User: A proline on one of the target's helices lies right against my binder's sheet. The target is a DUF2185 domain-containing protein from a Xanthomonadales bacterium, and the binder is a 78-residue minibinder.

Target: MSSKPFRLQPEQLRPIVVGYGGGIATDRIMKDGARIGYCYREHPDSAVDSGWRFFAGDESQAYVDDPTHLAYYDLNTIANYDPDIVTVIESGVGEAFERDASGQWVAIKD

Starting binder: RRRRRRRIKVEIFEFEDEDEALRFLREIVKFYRAKARRDDDYKFVFRADDDDDDGKSVVVAAYEEDDAYYVRIIFLYR

Folding the sequences together gives this model.
């Protein structure tokens, strides 16, 4: 392995949240292996976009302001990396969540 | 209030032909006056300055999946 690859190969993905479209996740999650710690759902502008945006929670402002650290993934792909998003995936547009000390999602105002 | 949301838009265009996708990618890159190319396949990053748009950054990438070719554009607004 010559670079920092994704932790899961496409063949390893299981159906967890199928049919929900895709969302945005940072490389902190999808390449560095960090747990998702913050997320929100915004109004989608296209049919493929669920509106979900996922962050590890430890990203600096400068990290997030650089779009090369962001990529689009099917929500099922993101769920394979952190299955606990199933508990928030049905939430409405505009909702935001942080993971508390026990690892459970808590609705927040941001 | 520890965080500030970013508004993020994503658009994906599908092509049957790799050359068609790459031509589209080139036009997007030209339109936004992209200044950098990353080592990811055809991934370009640029920021529209304050005079051009709503202060957004754009990343565009071409990729291949399941015998089809795609160009993905992610718009990140401050």
């Amino acid at each position: 392995m010559s670079s920092k690859p994704f932790r899961l190969q496409p063949e390893q993905l299981r159906p967890i949240v199928v049919g929900y479209g895709g969302g945005i996740a940072t490389d902190r999650i999808m390449k560095d292996g960090a747990r998702i710690g913050y997320c929100y759902r915004e109004h989608p502008d296209s049919a493929v976009d669920s509106g979900w945006r996922f962050f590890a929670g430890d990203e600096s402002q400068a990290y997030v302001d650089d779009p090369t650290h962001l990529a689009y993934y099917d929500l099922n792909t993101i769920a394979n990396y952190d299955p606990d998003i199933v508990t928030v995936i049905e939430s409405g547009v505009g909702e935001a969540f942080e993971r508390d000390a026990s690892g459970q999602w808590v609705a927040i105002k941001d | 209030r520890r965080r500030r949301r970013r508004r993020i838009k994503v658009e994906i265009f599908e092509f049957e032909d790799e050359d068609e996708a790459l031509r589209f990618l080139r036009e997007i890159v030209k339109f936004y006056r992209a200044k950098a190319r990353r080592d990811d396949d055809y991934k370009f990053v640029f920021r529209a300055d304050d005079d051009d748009d709503d202060g957004k950054s754009v990343v565009v990438a071409a990729y291949e999946e399941d015998d089809a070719y795609y160009v993905r554009i992610i718009f990140l607004y401050r």

Model: That is the target's P67. Every structure and binding effect here is a model's prediction, not an experimental finding. Each round is compared with the best design so far, the reference, and mutations carry forward only if they improve on it.

User: Take R to K at position 33, a binder loop residue with no lasting target contact. Does that hurt or help binding?

Model: Neither, by prediction, so the starting design remains the reference. Lysine does not engage the target either. Elsewhere, binder K43 loses its hydrogen bond to the backbone of target T68, apparently at little cost.

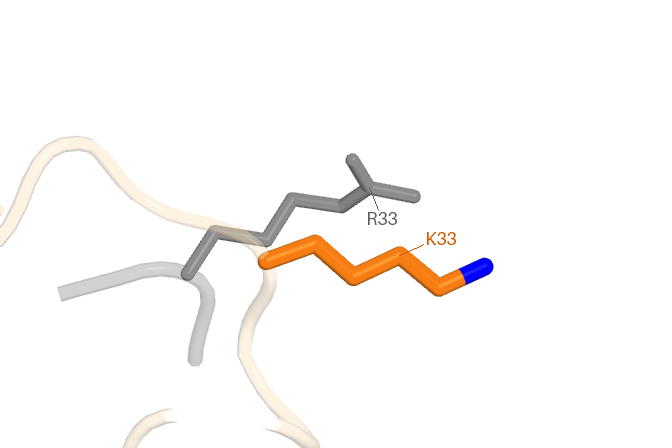
R to K at position 33, with the old side chain gray and the new one orange; target residues, otherwise blue, are too distant to appear. These views use one predicted model apiece and draw its polar contacts as dashes; the text goes by what most predictions agree on, which may be fewer bonds.

User: Do R to M at position 7 and I to M at position 74 leave the target bound more firmly? The first-strand arginine grazes target E42; the fourth-strand isoleucine rests on target I24 and A71.

Model: No, less firmly, the model suggests. Binder M7 still grazes E42, but M74 keeps only A71, and the binder shifts. Losing isoleucine's branched shape may loosen the fit, though neither mutation is isolated.

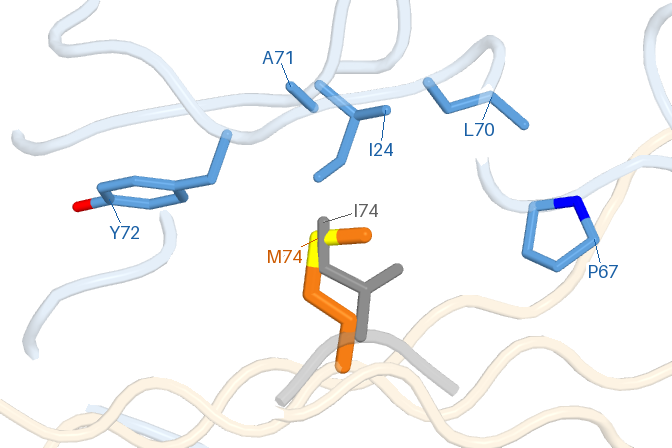
I to M at position 74, beside target I24, L70 and A71.

User: Would you expect I to V at position 8 and R to K at position 72 to destabilise the complex? Binder I8 touches target I24 and R53, and its backbone hydrogen-bonds to E42 and R53. Binder R72 lies against target Y72.

Model: Yes, likely severely. No reliable binding arrangement emerges. Both replacements are conservative but shorter, so reach may matter at one or both positions.

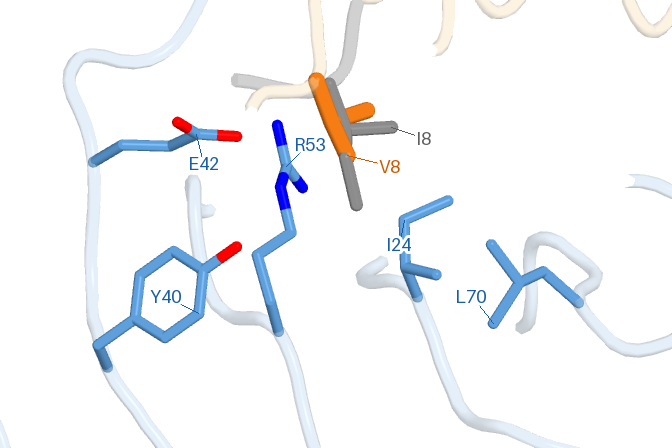
I to V at position 8, with target I24, E42 and R53.

User: Do V to T at position 10 and I to L at position 74 hurt or help? Binder V10 touches target D49 and Y72, with a backbone hydrogen bond to S46; binder I74 meets target I24 and A71.

Model: They hurt predicted binding badly, leaving the binder's placement uncertain. Threonine swaps a methyl for a hydroxyl, and leucine moves the branch point; either could spoil close packing.

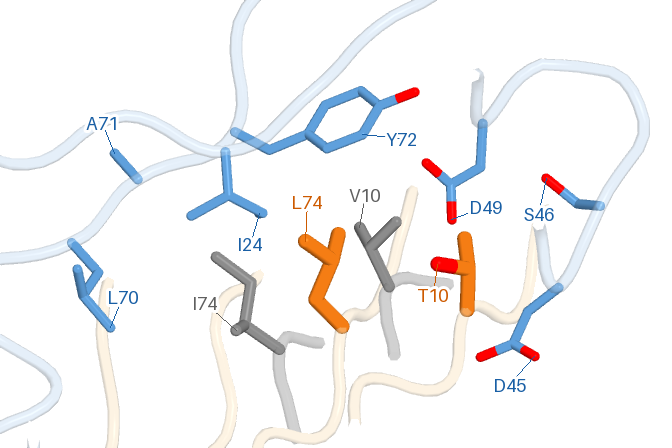
V to T at position 10 and I to L at position 74, among target I24, D49, A71 and Y72.

User: Is the hold firmer with R to D at position 3 and V to A at position 59? The loop arginine touches target Y38 and hydrogen-bonds to G57's backbone; the third-strand valine meets target P67.

Model: No, the predicted hold is about as firm, so neither is kept. Binder D3 disengages, while A59 touches target P67 and T68, and binder R47 gains a salt bridge to target D66. Gains and losses may cancel.

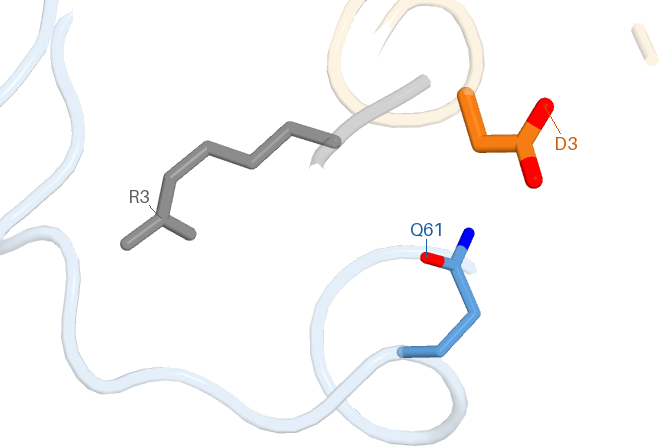
R to D at position 3, near target Q61.

User: Would S to R at position 57 destabilise the complex? This third-strand serine sits against target P67.

Model: Yes, the complex is likely much less stable. The model cannot settle on a placement, perhaps because a long, charged side chain fits awkwardly beside the proline.

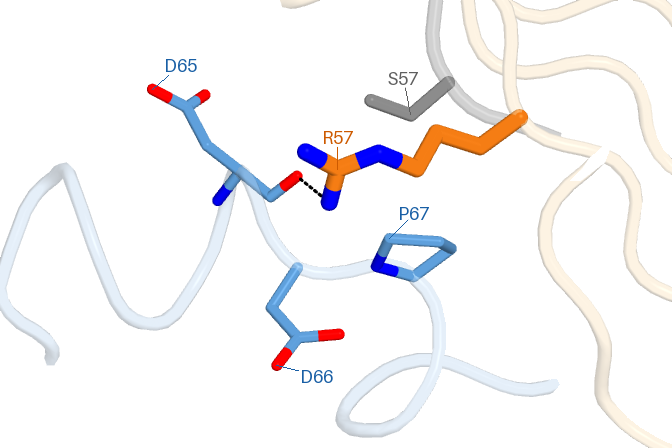
S to R at position 57, by target D65, D66 and P67.

User: Say whether K to P at position 9 with S to F at position 57 hurts or helps. The lysine forms a salt bridge with target D45, and the serine touches target P67.

Model: It hurts greatly in the prediction, with no trustworthy bound structure. Proline removes the charge and suits strands poorly, while phenylalanine adds bulk beside P67. Either could be responsible.

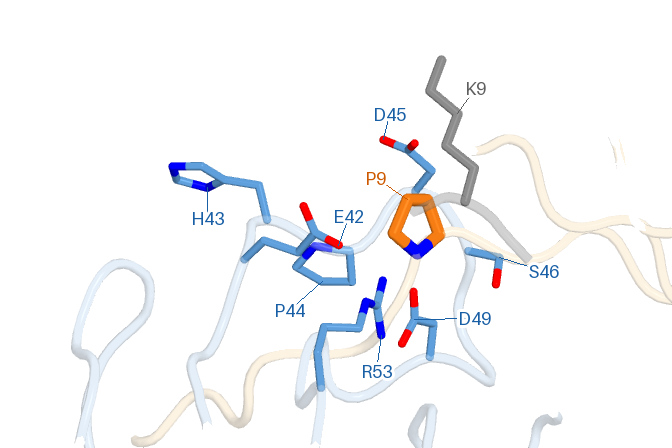
K to P at position 9, near target E42, D45 and S46.

User: Does pairing R to K at position 38 with S to R at position 57 give firmer binding? The loop arginine has no regular target partner; the serine has target P67.

Model: No, weaker binding is predicted. Binder K38 stays free, R57 touches P67, and binder K43 loses its bond to target T68. The contacts do not explain why the penalty is milder than with R57 alone.

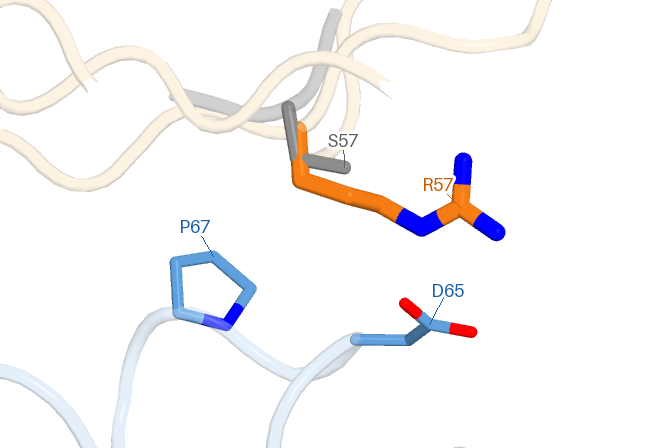
S to R at position 57, beside target D65 and P67.

User: Would R to L at position 4 and R to K at position 37 destabilise the complex? Neither loop arginine consistently touches the target.

Model: No, it is likely stabilised, and this becomes the reference. Binder L4 nestles among target Y38, F55, G57, E59 and V64, while binder K37 stays unengaged. Leucine covering a partly aromatic patch is a plausible reason, though the mutations are not separated.

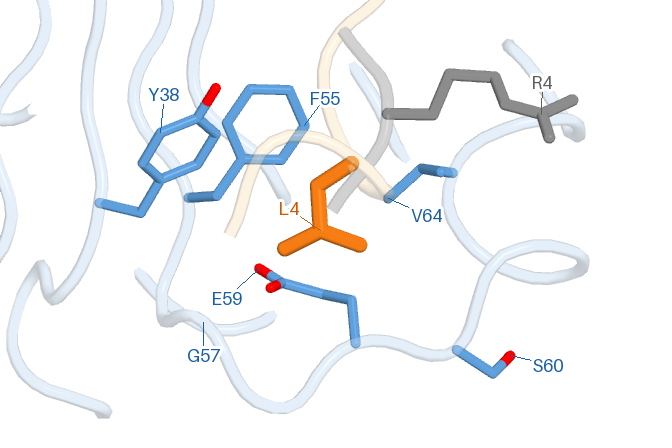
R to L at position 4, with target Y38, F55 and V64.

User: Do R to E at position 47 and S to N at position 57 hurt or help? This loop arginine has no stable target contact, and the serine still meets target P67.

Model: Neither, as computed, and the reference stands. Binder E47 stays free; N57 keeps P67 and hydrogen-bonds to target D65's backbone. A modest polar side chain seems tolerated there.

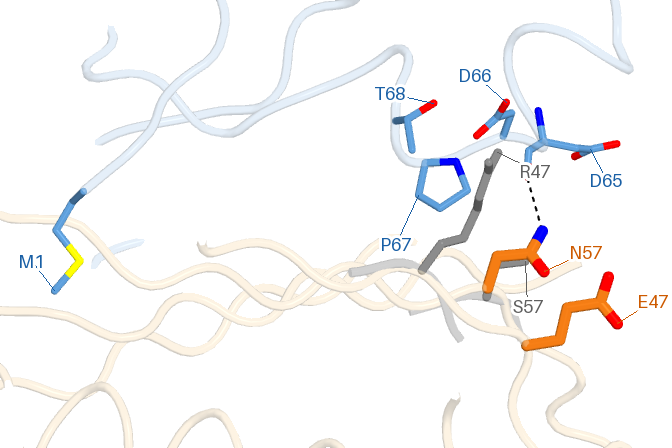
S to N at position 57 and R to E at position 47, with target D65, D66 and P67.

User: Is the target held more firmly after R to I at position 6 and I to Y at position 8? Binder R6 forms a salt bridge with target D65 and a backbone hydrogen bond to Y40; binder I8 lies against target I24 and R53.

Model: No, far less firmly by prediction, and the binder has no dependable position. The lost charge, an oversized ring at position 8, or both may be responsible.

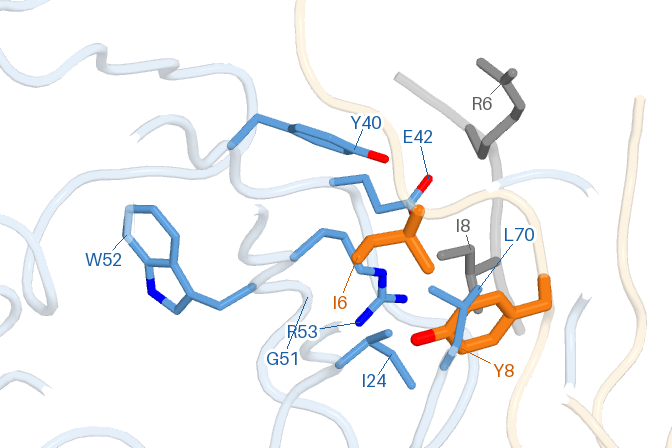
I to Y at position 8 and R to I at position 6, among target I24, Y40 and R53.

User: Would R to H at position 1 and L to M at position 4 destabilise the complex? The arginine only brushes target Y38 and E98; the leucine covers the patch around target F55.

Model: Yes, it is likely destabilised. Binder H1 gains a hydrogen bond to target E98, but binder M4 loses Y38 while keeping the rest of the patch. Flexible methionine may fill it less snugly, though the histidine could also contribute.

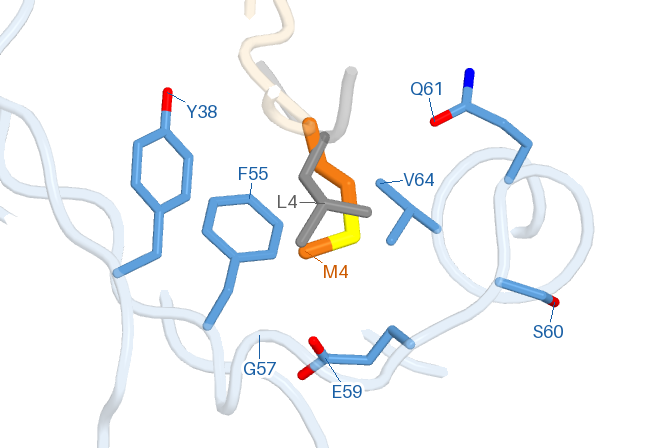
L to M at position 4, with target Y38, F55 and V64.

User: Do L to A at position 4 and E to K at position 11 hurt or help? The leucine occupies that same patch, and the first-strand glutamate skims target S46.

Model: They hurt modelled binding severely, and no convincing complex forms. Alanine is probably too small to cover the patch, but the charge reversal cannot be ruled out.

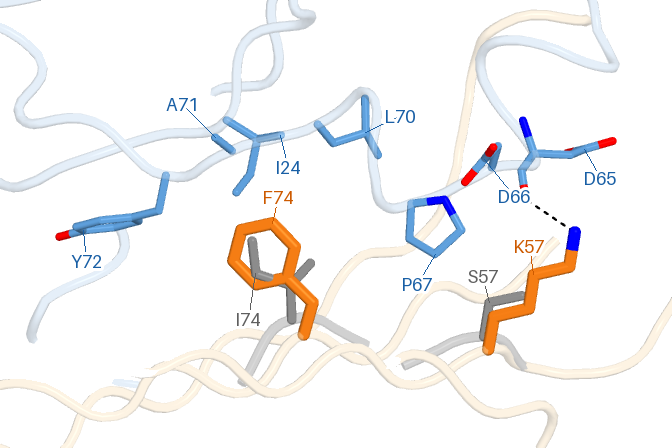
L to A at position 4, near target Y38, F55 and V64.

User: Does R to A at position 6 give firmer binding?

Model: One round belongs before that last pair: S to K at position 57 with I to F at position 74, where the serine touches target P67 and the isoleucine target A71. Predicted binding is far weaker. Binder K57 keeps P67 and bonds to target D65's backbone, and binder F74 reaches target I24, L70, A71 and Y72, while binder V10 loses I24. Extra bulk may disturb neighbouring packing, whereas the alanine at position 4 probably offers too little.

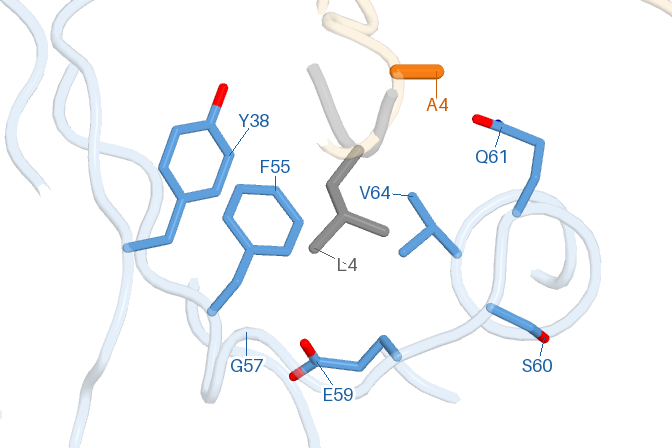
L to A at position 4, among target Y38, F55, G57 and V64.

User: Then would R to A at position 6 alone destabilise the complex? That loop arginine pairs with target D65, and its backbone bonds to target Y40.

Model: Yes, likely drastically, with no credible placement left. This isolates the arginine side chain, whose charge and reach probably help anchor the loop.

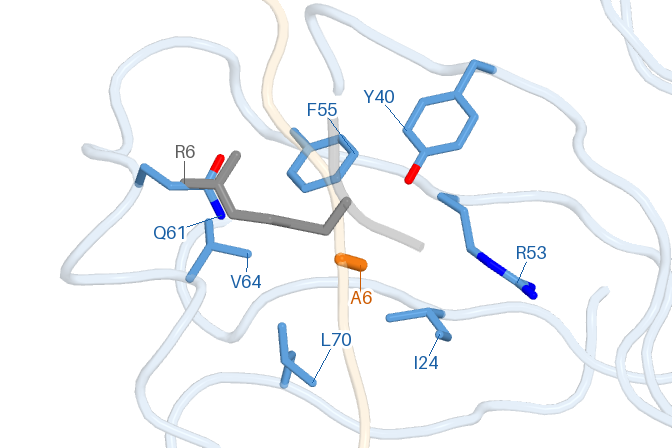
R to A at position 6, with target Y40, F55 and V64.

User: Does A to R at position 61 hurt or help? This third-strand alanine makes no persistent target contact.

Model: It helps predicted binding and joins the reference. Binder R61 does not engage the target either, although binder R6 now touches target V64 and hydrogen-bonds to target Q61's backbone. Any effect seems indirect, and the contacts leave its cause unclear.

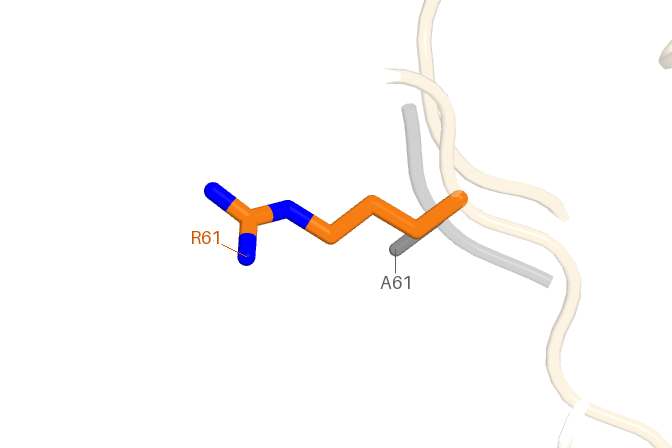
A to R at position 61, with no target residue near enough to draw.

User: Do R to S at position 1 and K to M at position 43 tighten the hold? The arginine now rests on target Y38; the second-strand lysine hardly reaches target M1.

Model: Yes, the predicted hold is firmer, making this the reference. Binder S1 is free, binder M43 and K37 meet target T68, and binder R47 forms a salt bridge with target D66. Methionine may suit the threonine's methyl group, but neither mutation can take sole credit.

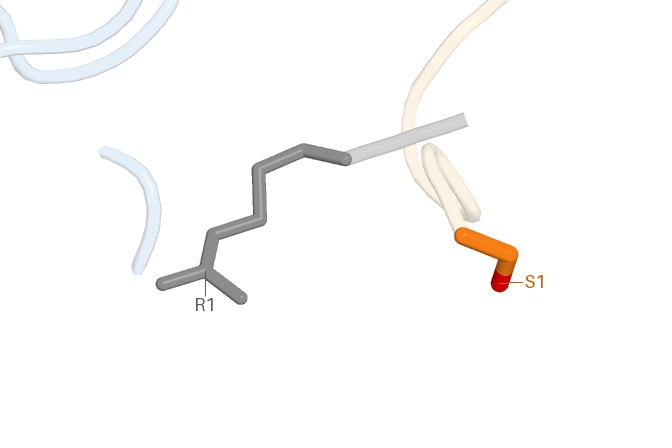
R to S at position 1, with no target residue close enough to show.

User: Would R to K at position 6 and R to H at position 47 destabilise the complex? Binder R6 bonds to target Y40, Q61 and D65; binder R47 pairs with target D66.

Model: Yes, it is likely greatly destabilised. Binder K6 keeps Y40 and D65 but loses Q61, and binder H47 loses D66. Lysine lacks arginine's broad hydrogen-bonding group, and histidine is shorter and mostly neutral; either loss could matter.

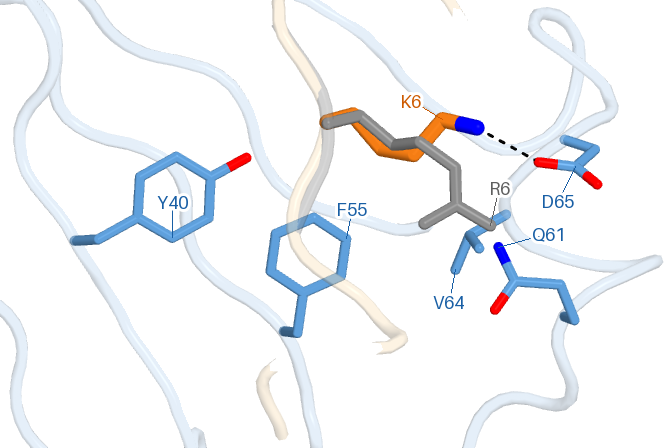
R to K at position 6, with target Y40, Q61 and D65.

User: Which design comes out best overall?

Model: The one carrying R to S at position 1, R to L at position 4, R to K at position 37, K to M at position 43 and A to R at position 61. Its predicted binding is far better than the start's, with a confidently modelled interface.

Final binder: SRRLRRRIKVEIFEFEDEDEALRFLREIVKFYRAKAKRDDDYMFVFRADDDDDDGKSVVVRAYEEDDAYYVRIIFLYR

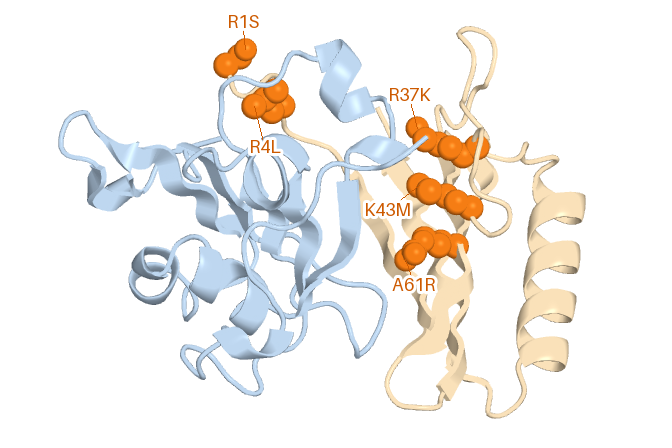
The final complex, with the target pale blue, the binder pale orange and the mutated side chains as orange spheres.

User: What does this target want from a binder?

Model: The predictions favor leucine at binder position 4, against target Y38, F55 and V64, and arginine at position 6, reaching target D65 and Q61. Along the first strand, they favor keeping the backbone hydrogen bonds, with branched I8 and V10 against target I24, and binder K9 paired with target D45.

Across the sheet, they favor serine or asparagine at position 57 beside target P67, and isoleucine at 74 against target A71. The best design also has methionine at 43 by target T68, arginines at 47 and 72 meeting target D66 and Y72, and the unexplained arginine at 61.

Avoid alanine at position 6 and bulky residues at 57. Shrinking position 4, resizing 8, putting proline at 9 or reshaping 74 also looks unfavorable, though that evidence comes from paired mutations.